The target is a RidA family protein from Deinococcus.

Target sequence: MDKALSLQARTFRIGLDSEEAAAHAGLLSRQVYLVLGRLIAELRAQQCTLRDVHRLTFLVTDIGSMGEAYECLEQLNDLNDPPAGSAVVVPALTHSGALVEVECVCSPEGTRTPAKAPQG

Starting nanobody, numbered sequentially along the chain: QVQLQESGGGLVQAGGSLRLSCAASGSISEIFDTGWYRQAPGKEREQVAGISSRGRTRYADSVKGRFTISRDNDTVYLQMNSLKPEDTAVYYCAAGLGLSRGSLSGVAYWGQGTQVTVSS

Computed backbone of the complex, before any changes:
């Protein structure tokens, strides 16, 4: 990670709360929709857009859900200047019933075009 | 909670036109696709048309040249011209991912449906 980006970057994780995870258990596409909507809302609250995001990482609970995560990343690639993206399988997420969460790394000051790293 | 509400269905004679509308109670604009699907009695639900947030469209072969999907803010329309009795079905608005590429499994939310009946 670029040192300048590390000093300015914010990392946050978006997932459903416990009631939502229970209400949408087994409904992967519904959970993806809700988590992405919250990500966009959180970015707006920080006066950011997806262009300010350096990386999105989808965390899923089983290998069968990776296809949906990559479909989402493919859809994001249709944006101008899309974020870097990846997906990983994890043993468990925050709440019972949660199938997906997303971790976002963004910089409120700029685009994903990094400033030069500081020199010692 | 996202709610999708269809309107504009009804009875029409063959060769006629109808315009369906789908209003969303949540944001469906930035990275999500919308689509129109239909289901005739005893048949599987099928996609009629899909549109991406950037305006990319897809149509079923059976409706190409007759139907047009379009978007204006959070409202999605389906203009249906040259209607045929085989177009008779319940039409559903949908939101999700991959719908501009024909996905059914990527649907996160369905509307209640609106009946379209085309008489000969």
């Amino acid at each position: 990670m670029d040192k300048a980006l590390s000093l300015q970057a914010r990392t946050f994780r978006i997932g459903l709360d416990s009631e939502e995870a229970a209400a949408h258990a087994g409904l992967l596409s519904r959970q993806v929709y809700l988590v992405l909507g919250r990500l966009i809302a959180e970015l707006r609250a920080q006066q950011c857009t997806l262009r300010d995001v350096h990386r999105l990482t989808f965390l899923v609970t089983d290998i069968g859900s990776m296809g949906e995560a990559y479909e989402c990343l493919e859809q994001l690639n249709d944006l101008n200047d899309p974020p870097a993206g990846s997906a990983v399988v994890v043993p468990a997420l925050t709440h019972s019933g949660a199938l997906v969460e997303v971790e976002c790394v963004c910089s409120p000051e700029g685009t994903r075009t990094p400033a030069k790293a500081p020199q010692g | 909670q996202v709610q999708l509400q269809e309107s504009g269905g009804g009875l029409v004679q063959a060769g006629g036109s109808l315009r369906l509308s789908c209003a969303a109670s949540g944001s469906i604009s930035e990275i999500f696709d919308t689509g129109w699907y239909r289901q005739a009695p005893g048949k599987e639900r099928e996609q009629v048309a899909g549109i991406s947030s950037r305006g990319r469209t897809r149509y079923a072969d059976s409706v190409k040249g007759r139907f047009t999907i379009s978007r204006d803010n959070d409202t999605v329309y389906l203009q249906m011209n040259s209607l045929k009795p085989e177009d008779t079905a319940v039409y559903y608005c949908a939101a999700g991912l991959g719908l501009s590429r024909g996905s059914l499994s990527g649907v996160a939310y369905w509307g209640q449906g609106t009946q379209v009946t085309v008489s000969s």

All structures and outcomes here are computed by a model, and none has been tested experimentally.

What happens when the starting nanobody, the initial parent, receives F32V and G98L? Its Phe32 in CDR1 rests on the target's Tyr33 and Leu36, and the backbone of Gly98 in CDR3 hydrogen-bonds to target Gln75.

Prediction: The candidate ranks worse, and the model cannot place it reliably. Valine may cover too little surface, or leucine may crowd the backbone bond.

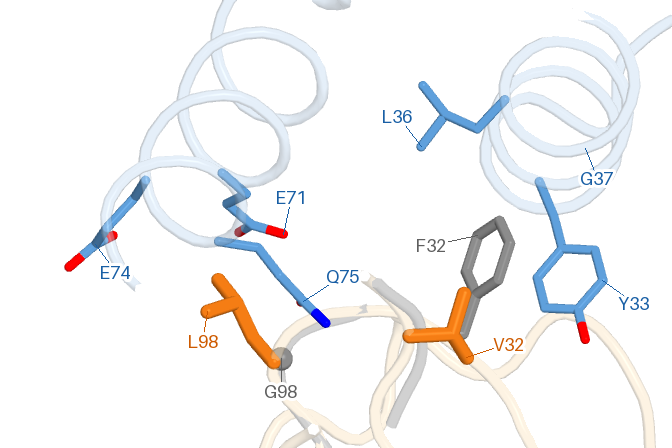
F32V and G98L near target Tyr33, Leu36 and Gln75, with old side chains gray, new ones orange and target residues blue. Only one of the repeated predictions is pictured each time, with dashes for its possible hydrogen bonds; a bond that most other predictions lack is treated as absent in the text.

How does F32Y fare with A108W? The parent's Phe32 lies against target Tyr33 and Leu36, while Ala108 in CDR3 touches Tyr33 and makes a backbone hydrogen bond to Arg30.

Prediction: Predicted affinity is lower, with no dependable pose. Tryptophan may be too large for alanine's place, though the changes cannot be separated.

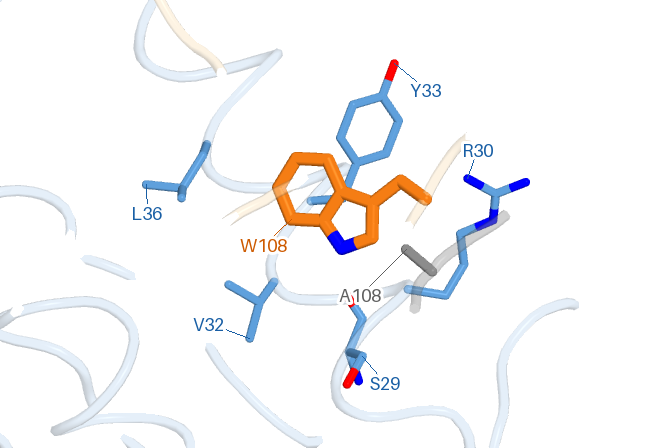
A108W beside target Ser29, Arg30 and Tyr33.

What do I28Y and L97I do? Binder Ile28 in CDR1 only grazes target Tyr33, whereas Leu97 in CDR3 nestles among Val32, Leu36, Cys72 and Gln75.

Prediction: This candidate ranks better and becomes the parent. Tyr28 finds no lasting partner and Ile97 packs only on target Gln75, so the contacts do not explain the gain.

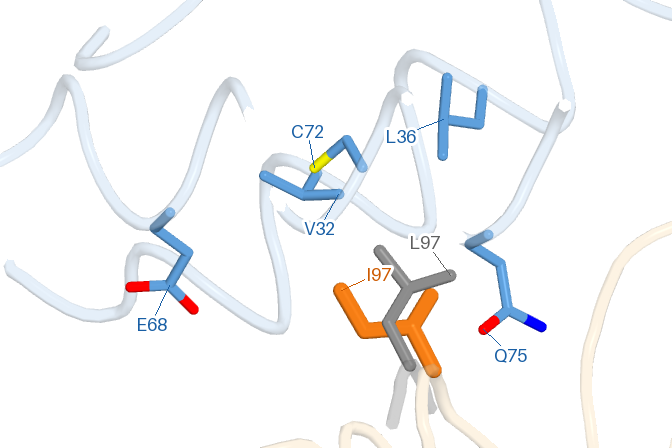
L97I among target Val32, Leu36, Cys72 and Gln75.

Suppose F32Y is paired with R101Y? Binder Phe32 covers target Tyr33, Leu36 and Gly37. Arg101 in CDR3 forms a salt bridge with target Glu71, leans on Glu74 and hydrogen-bonds to Gln75.

Prediction: The predicted effect is strongly negative, and the pose is uncertain. Removing a positive charge from this acidic patch is a plausible cause.

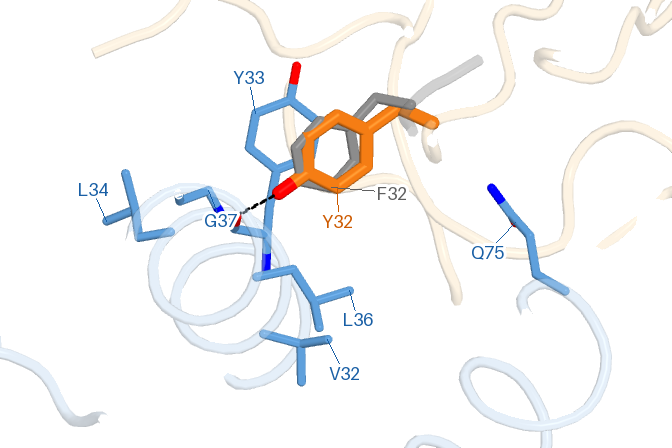
F32Y next to target Tyr33, Leu36 and Gly37.

What follows from I97V with A108K? The parent's Ile97 touches target Gln75, and Ala108 sits against Arg30 and Tyr33, its backbone bonded to Arg30.

Prediction: The candidate ranks far worse and has no trustworthy pose. Valine offers less surface, and lysine may bring unwelcome bulk and positive charge near target Arg30.

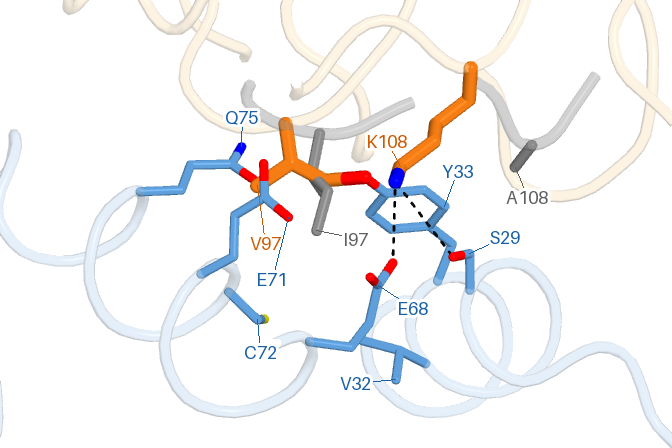
I97V and A108K with target Tyr33, Cys72 and Gln75.

How about I31L and G106Q? Binder Ile31 in CDR1 meets target Leu36, Ile40 and Leu76, with a backbone bond to Gln75. Gly106 in CDR3 just brushes Ser29.

Prediction: Modelled affinity is lower. Leu31 keeps the bond but trades target Leu36 for Leu50, and Gln106 reaches Glu68 and Glu71. The differently branched leucine may fit less well, or the loop may need glycine's flexibility.

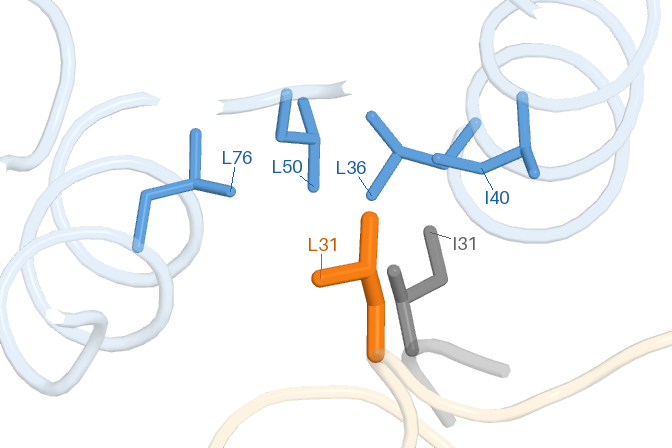
I31L among target Leu36, Ile40, Leu50 and Leu76.

What is the effect of S27R and Y109D? Binder Ser27 in CDR1 hardly meets target Tyr33, while Tyr109 in CDR3 lies against Arg30 and Tyr33.

Prediction: It is negative. Asp109 forms a salt bridge with target Arg30 and still touches Tyr33, Arg27 grazes Ile40, and binder Arg101 loses its bond to Gln75. The new charge pair may not repay the loss of a broad aromatic face.

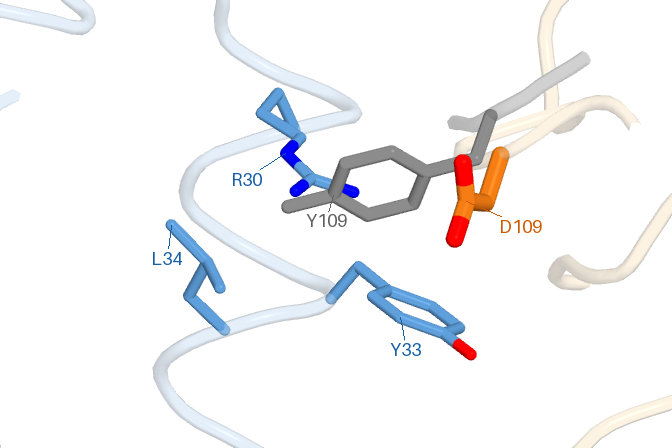
Y109D beside target Arg30, Tyr33 and Leu34.

Where do A95S and S105A, both in CDR3, leave the design? Ala95 touches target Tyr33, and the backbone of Ser105 bonds to target Ser29.

Prediction: Predicted affinity is higher, and both changes carry forward. Ser95 adds a hydrogen bond to target Tyr33 while keeping the packing. Ala105 only skims Ser29, but binder Val107 takes up a backbone bond there and Ile97 reaches Val32. The small hydroxyl at 95 may help by anchoring the loop's base.

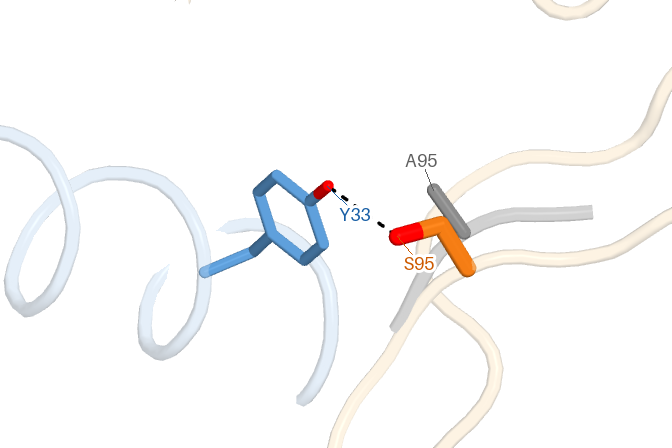
A95S next to target Tyr33.

What if S95A is combined with I97L? The parent's Ser95 bonds to and packs against target Tyr33, and Ile97 now spans Val32, Glu68, Glu71, Cys72 and Gln75.

Prediction: The candidate ranks far worse. Ala95 holds no steady contact, and Leu97 shifts to target Leu36, Cys72 and Gln75. Binder Phe32 leaves Gly37 and Val107 loses its Ser29 bond, suggesting that both loops are unsettled.

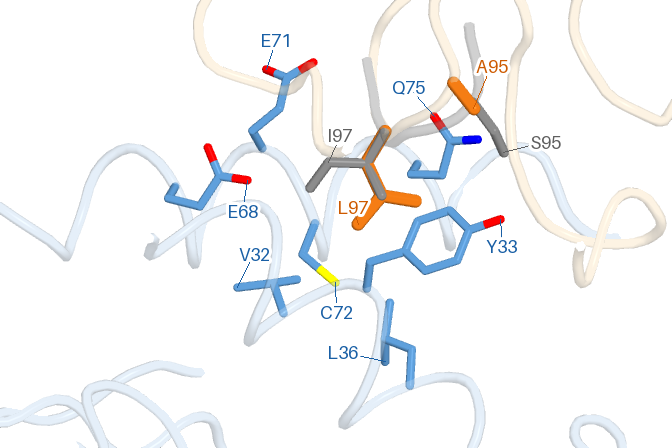
I97L and S95A with target Val32, Tyr33, Leu36 and Gln75.

How do R54K and Y109S compare with the parent? Its Arg54 in CDR2 rests on target Asp78, and Tyr109 on Arg30 and Tyr33.

Prediction: Computed affinity is much lower. Lys54 hydrogen-bonds to target Asn80 and the Asp78 backbone and touches Leu79, but Ser109 has no stable partner. The missing ring probably outweighs the new bonds at the edge.

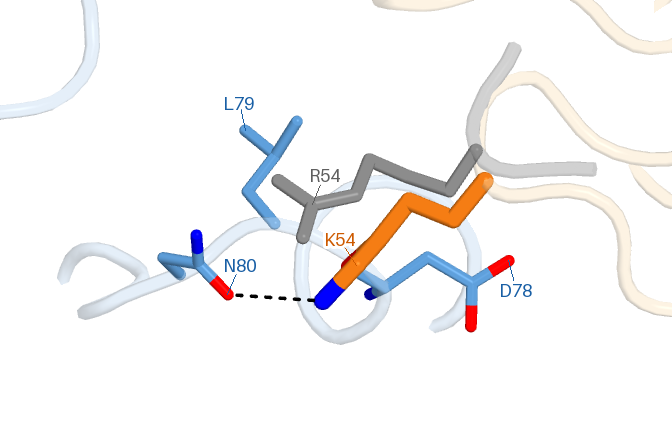
R54K near target Asp78, Leu79 and Asn80.

What comes of I97N and S100Y in CDR3? Ile97 fills the space between target Val32 and the helix bearing Glu68 to Gln75; Ser100 has no regular contact.

Prediction: The effect is strongly negative. Asn97 bonds to target Gln75 and the Glu68 backbone, yet binder Ile31 and Gly98 lose their backbone bonds to Gln75. Tyr100 stays unengaged. Asparagine may be competing for Gln75 where a nonpolar group fits better.

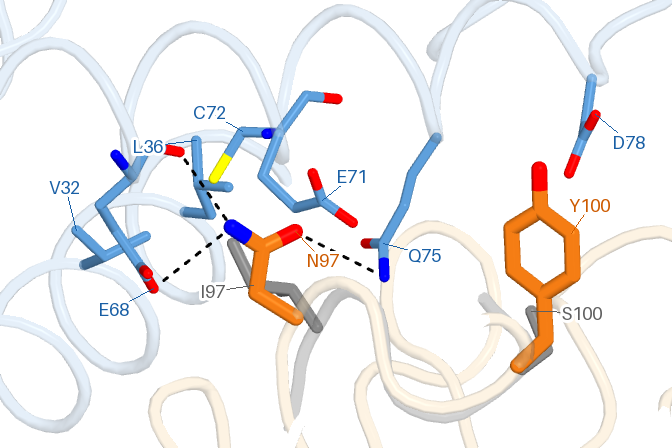
I97N and S100Y near target Glu68, Cys72 and Gln75.

What about D33L with A108M? Binder Asp33 in CDR1 hydrogen-bonds to target Gln75 but lies near the like-charged Asp78. Ala108 touches target Tyr33 and bonds to Arg30 through its backbone.

Prediction: The candidate ranks far worse, with its placement unresolved. Leucine removes the repulsion but cannot make the side-chain bond, and methionine may again overfill position 108.

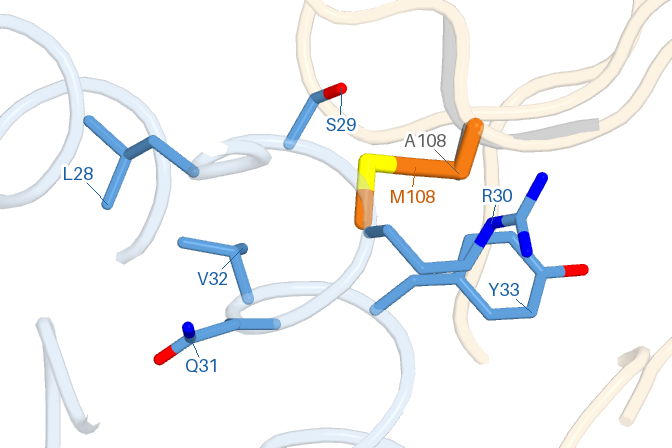
A108M, laid onto the parent's pose, near target Ser29, Arg30 and Tyr33.

How does I31L fare alongside S95F? The parent's Ile31 packs against target Leu36 and Ile40 and bonds to Gln75, while Ser95 bonds to Tyr33.

Prediction: Predicted affinity is much lower. Leu31 keeps its backbone bond but moves from target Ile40 toward Leu50 and Leu76. Phe95 touches Tyr33 without a hydrogen bond, and binder Phe32, Ile97 and Val107 lose contacts, perhaps displaced by its bulk.

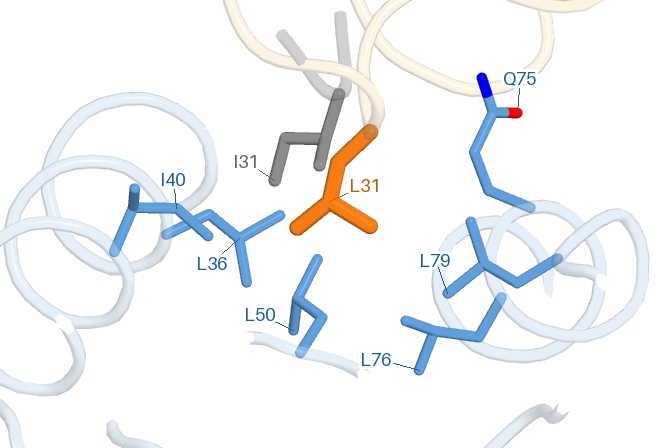
I31L among target Leu36, Ile40, Leu50 and Leu76.

What happens with I31M and G96V? Binder Ile31 occupies the patch at target Leu36 and Ile40, and Gly96 in CDR3 lightly touches Tyr33 and Gln75.

Prediction: This candidate ranks far worse and yields no convincing pose. Flexible methionine may fill the patch poorly, or valine may distort the loop where glycine sits.

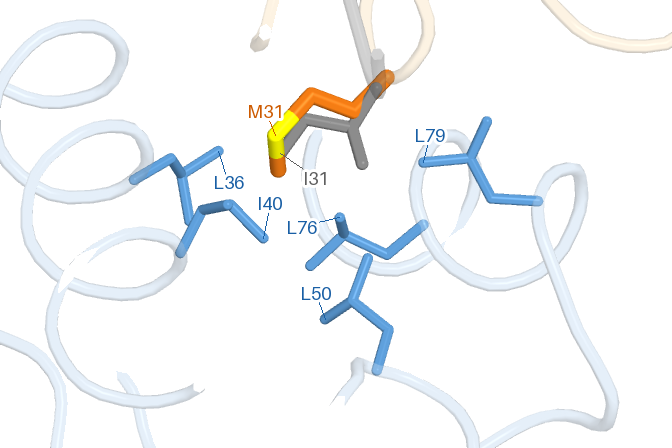
I31M near target Leu36, Ile40 and Leu76.

What do R101H and A105L bring? The parent's Arg101 makes salt bridges with target Glu71 and Asp78, hydrogen-bonds to Gln75 and the Glu71 backbone, and rests on Glu74. Ala105 grazes Ser29.

Prediction: The predicted effect is large and negative. His101 scarcely reaches target Glu71, and Leu105 takes over the Ser29 backbone bond from Val107. Histidine, shorter and mostly neutral, probably cannot replace arginine's network.

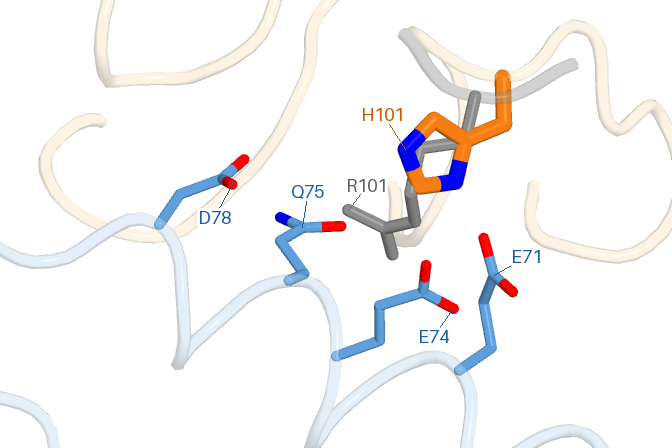
R101H facing target Glu71, Glu74, Gln75 and Asp78.

What if Y28I and I97L restore the starting residues at those positions? Binder Tyr28 just brushes target Arg44, and Ile97 contacts Val32, Glu68, Glu71, Cys72 and Gln75.

Prediction: The candidate ranks far worse. Ile28 touches target Gly37, while Leu97 again shifts toward Leu36 and the binder's Phe32–Gly37 and Val107–Ser29 contacts vanish. The repeated pattern suggests that isoleucine's shape matters at 97, though no candidate changes it alone.

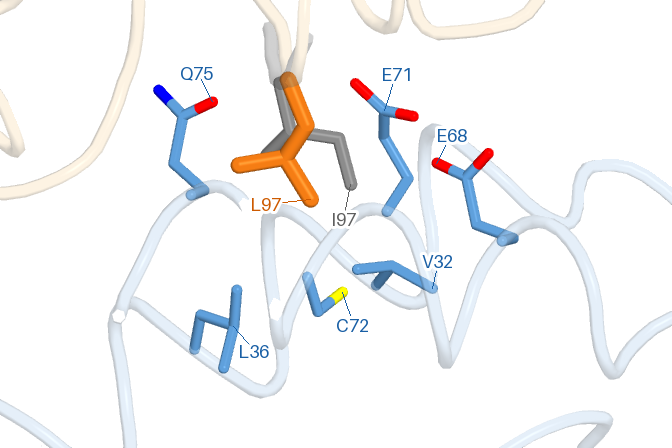
I97L among target Val32, Leu36, Cys72 and Gln75.

How do R58Y and V107P affect the design? Binder Arg58 in CDR2 has no consistent target contact, and Val107 in CDR3 makes a backbone bond to target Ser29.

Prediction: The candidate ranks better and is the new parent. Tyr58 remains unengaged and Pro107 gives up the bond, but binder Ser103 now bonds to target Glu71 and Ala108 packs on Ser29. Proline may stiffen the loop in a useful shape.

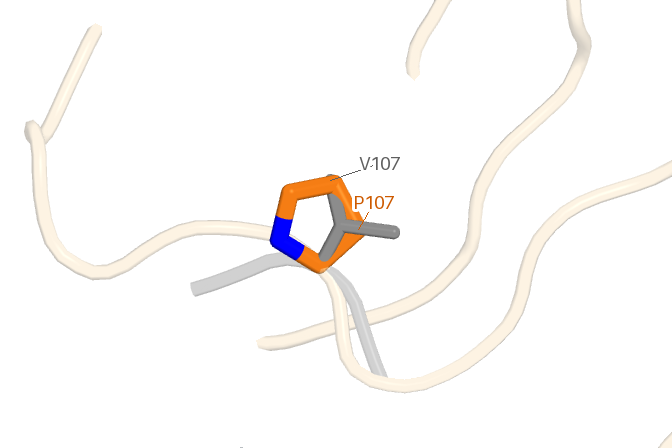
V107P, with no target residue close enough to be drawn.

What results from F32Y with L104G? Binder Phe32 lies on target Tyr33, Leu36 and Gly37, while Leu104 in CDR3 has no settled contact.

Prediction: Modelled affinity is higher, and both changes are kept. Tyr32 hydrogen-bonds to the target's Tyr33 backbone and packs on Tyr33 and Gly37. Gly104 skims Glu68 and Glu71, binder Ile31 adds Gln75 and Leu76, and Ile97 trades Cys72 for Leu36. The earlier losses with F32Y may therefore reflect its companion changes or the different parents.

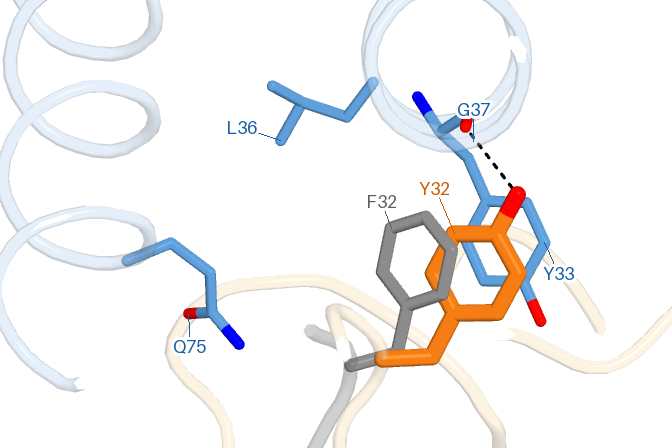
F32Y beside target Tyr33, Leu36 and Gly37.

What is the outcome of R54N and R56S in CDR2? Arg54 rests against target Leu79, and Arg56 forms a salt bridge with target Asp78.

Prediction: Predicted affinity is much lower. Asn54 only grazes Asp78, Ser56 has no steady partner, and binder Ile31 loses its packing on Gln75 and Leu79. These short, neutral side chains probably lack the reach and charge this acidic edge favors.

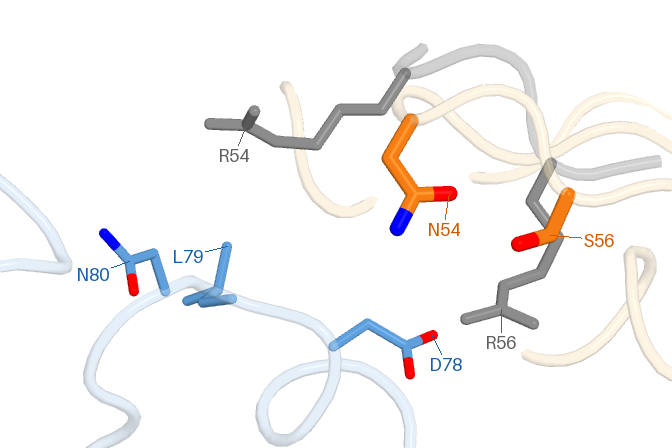
R54N and R56S near target Asp78, Leu79 and Asn80.

The best design overall carries I28Y, F32Y, R58Y, A95S, L97I, L104G, S105A and V107P. It ranks far better than the start, and its modelled interface is confident.

Final sequence: QVQLQESGGGLVQAGGSLRLSCAASGSYSEIYDTGWYRQAPGKEREQVAGISSRGRTYYADSVKGRFTISRDNDTVYLQMNSLKPEDTAVYYCASGIGLSRGSGAGPAYWGQGTQVTVSS

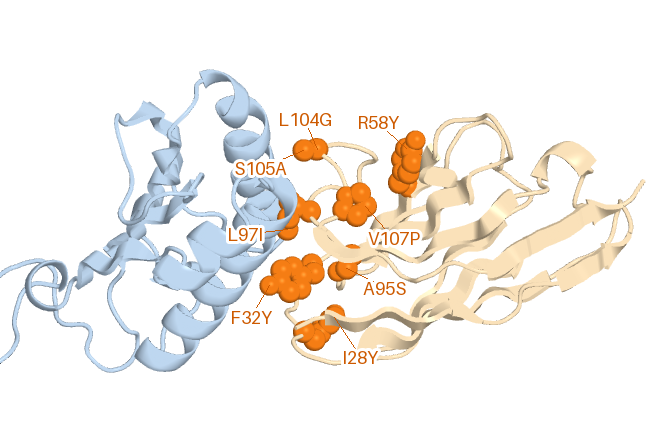
The final complex, target pale blue and binder pale orange, with side chains that differ from the start as orange spheres.

Because changes came in pairs, the preferences at single positions are inferences. Around target Tyr33 and Arg30, the predictions favor aromatic rings at binder positions 32 and 109, a small hydrogen-bonding serine at 95 and a compact alanine at 108. They favor isoleucine at 31 and 97 against the hydrophobic surface around target Leu36.

Target Gln75 is best served by hydrogen bonds from binder Asp33, Arg101 and the backbones of Ile31 and Gly98. The acidic Glu71 and Asp78 call for long, positive side chains, supplied by binder Arg101 and Arg56, with Arg54 covering target Leu79.

The predictions disfavor bulk at binder positions 95, 96, 98 and 108, replacing either isoleucine, removing the ring at 32 or 109, and neutralizing the arginines that face the acidic patch. A new polar bond is unlikely to help if it costs this core packing or the bonds to target Gln75.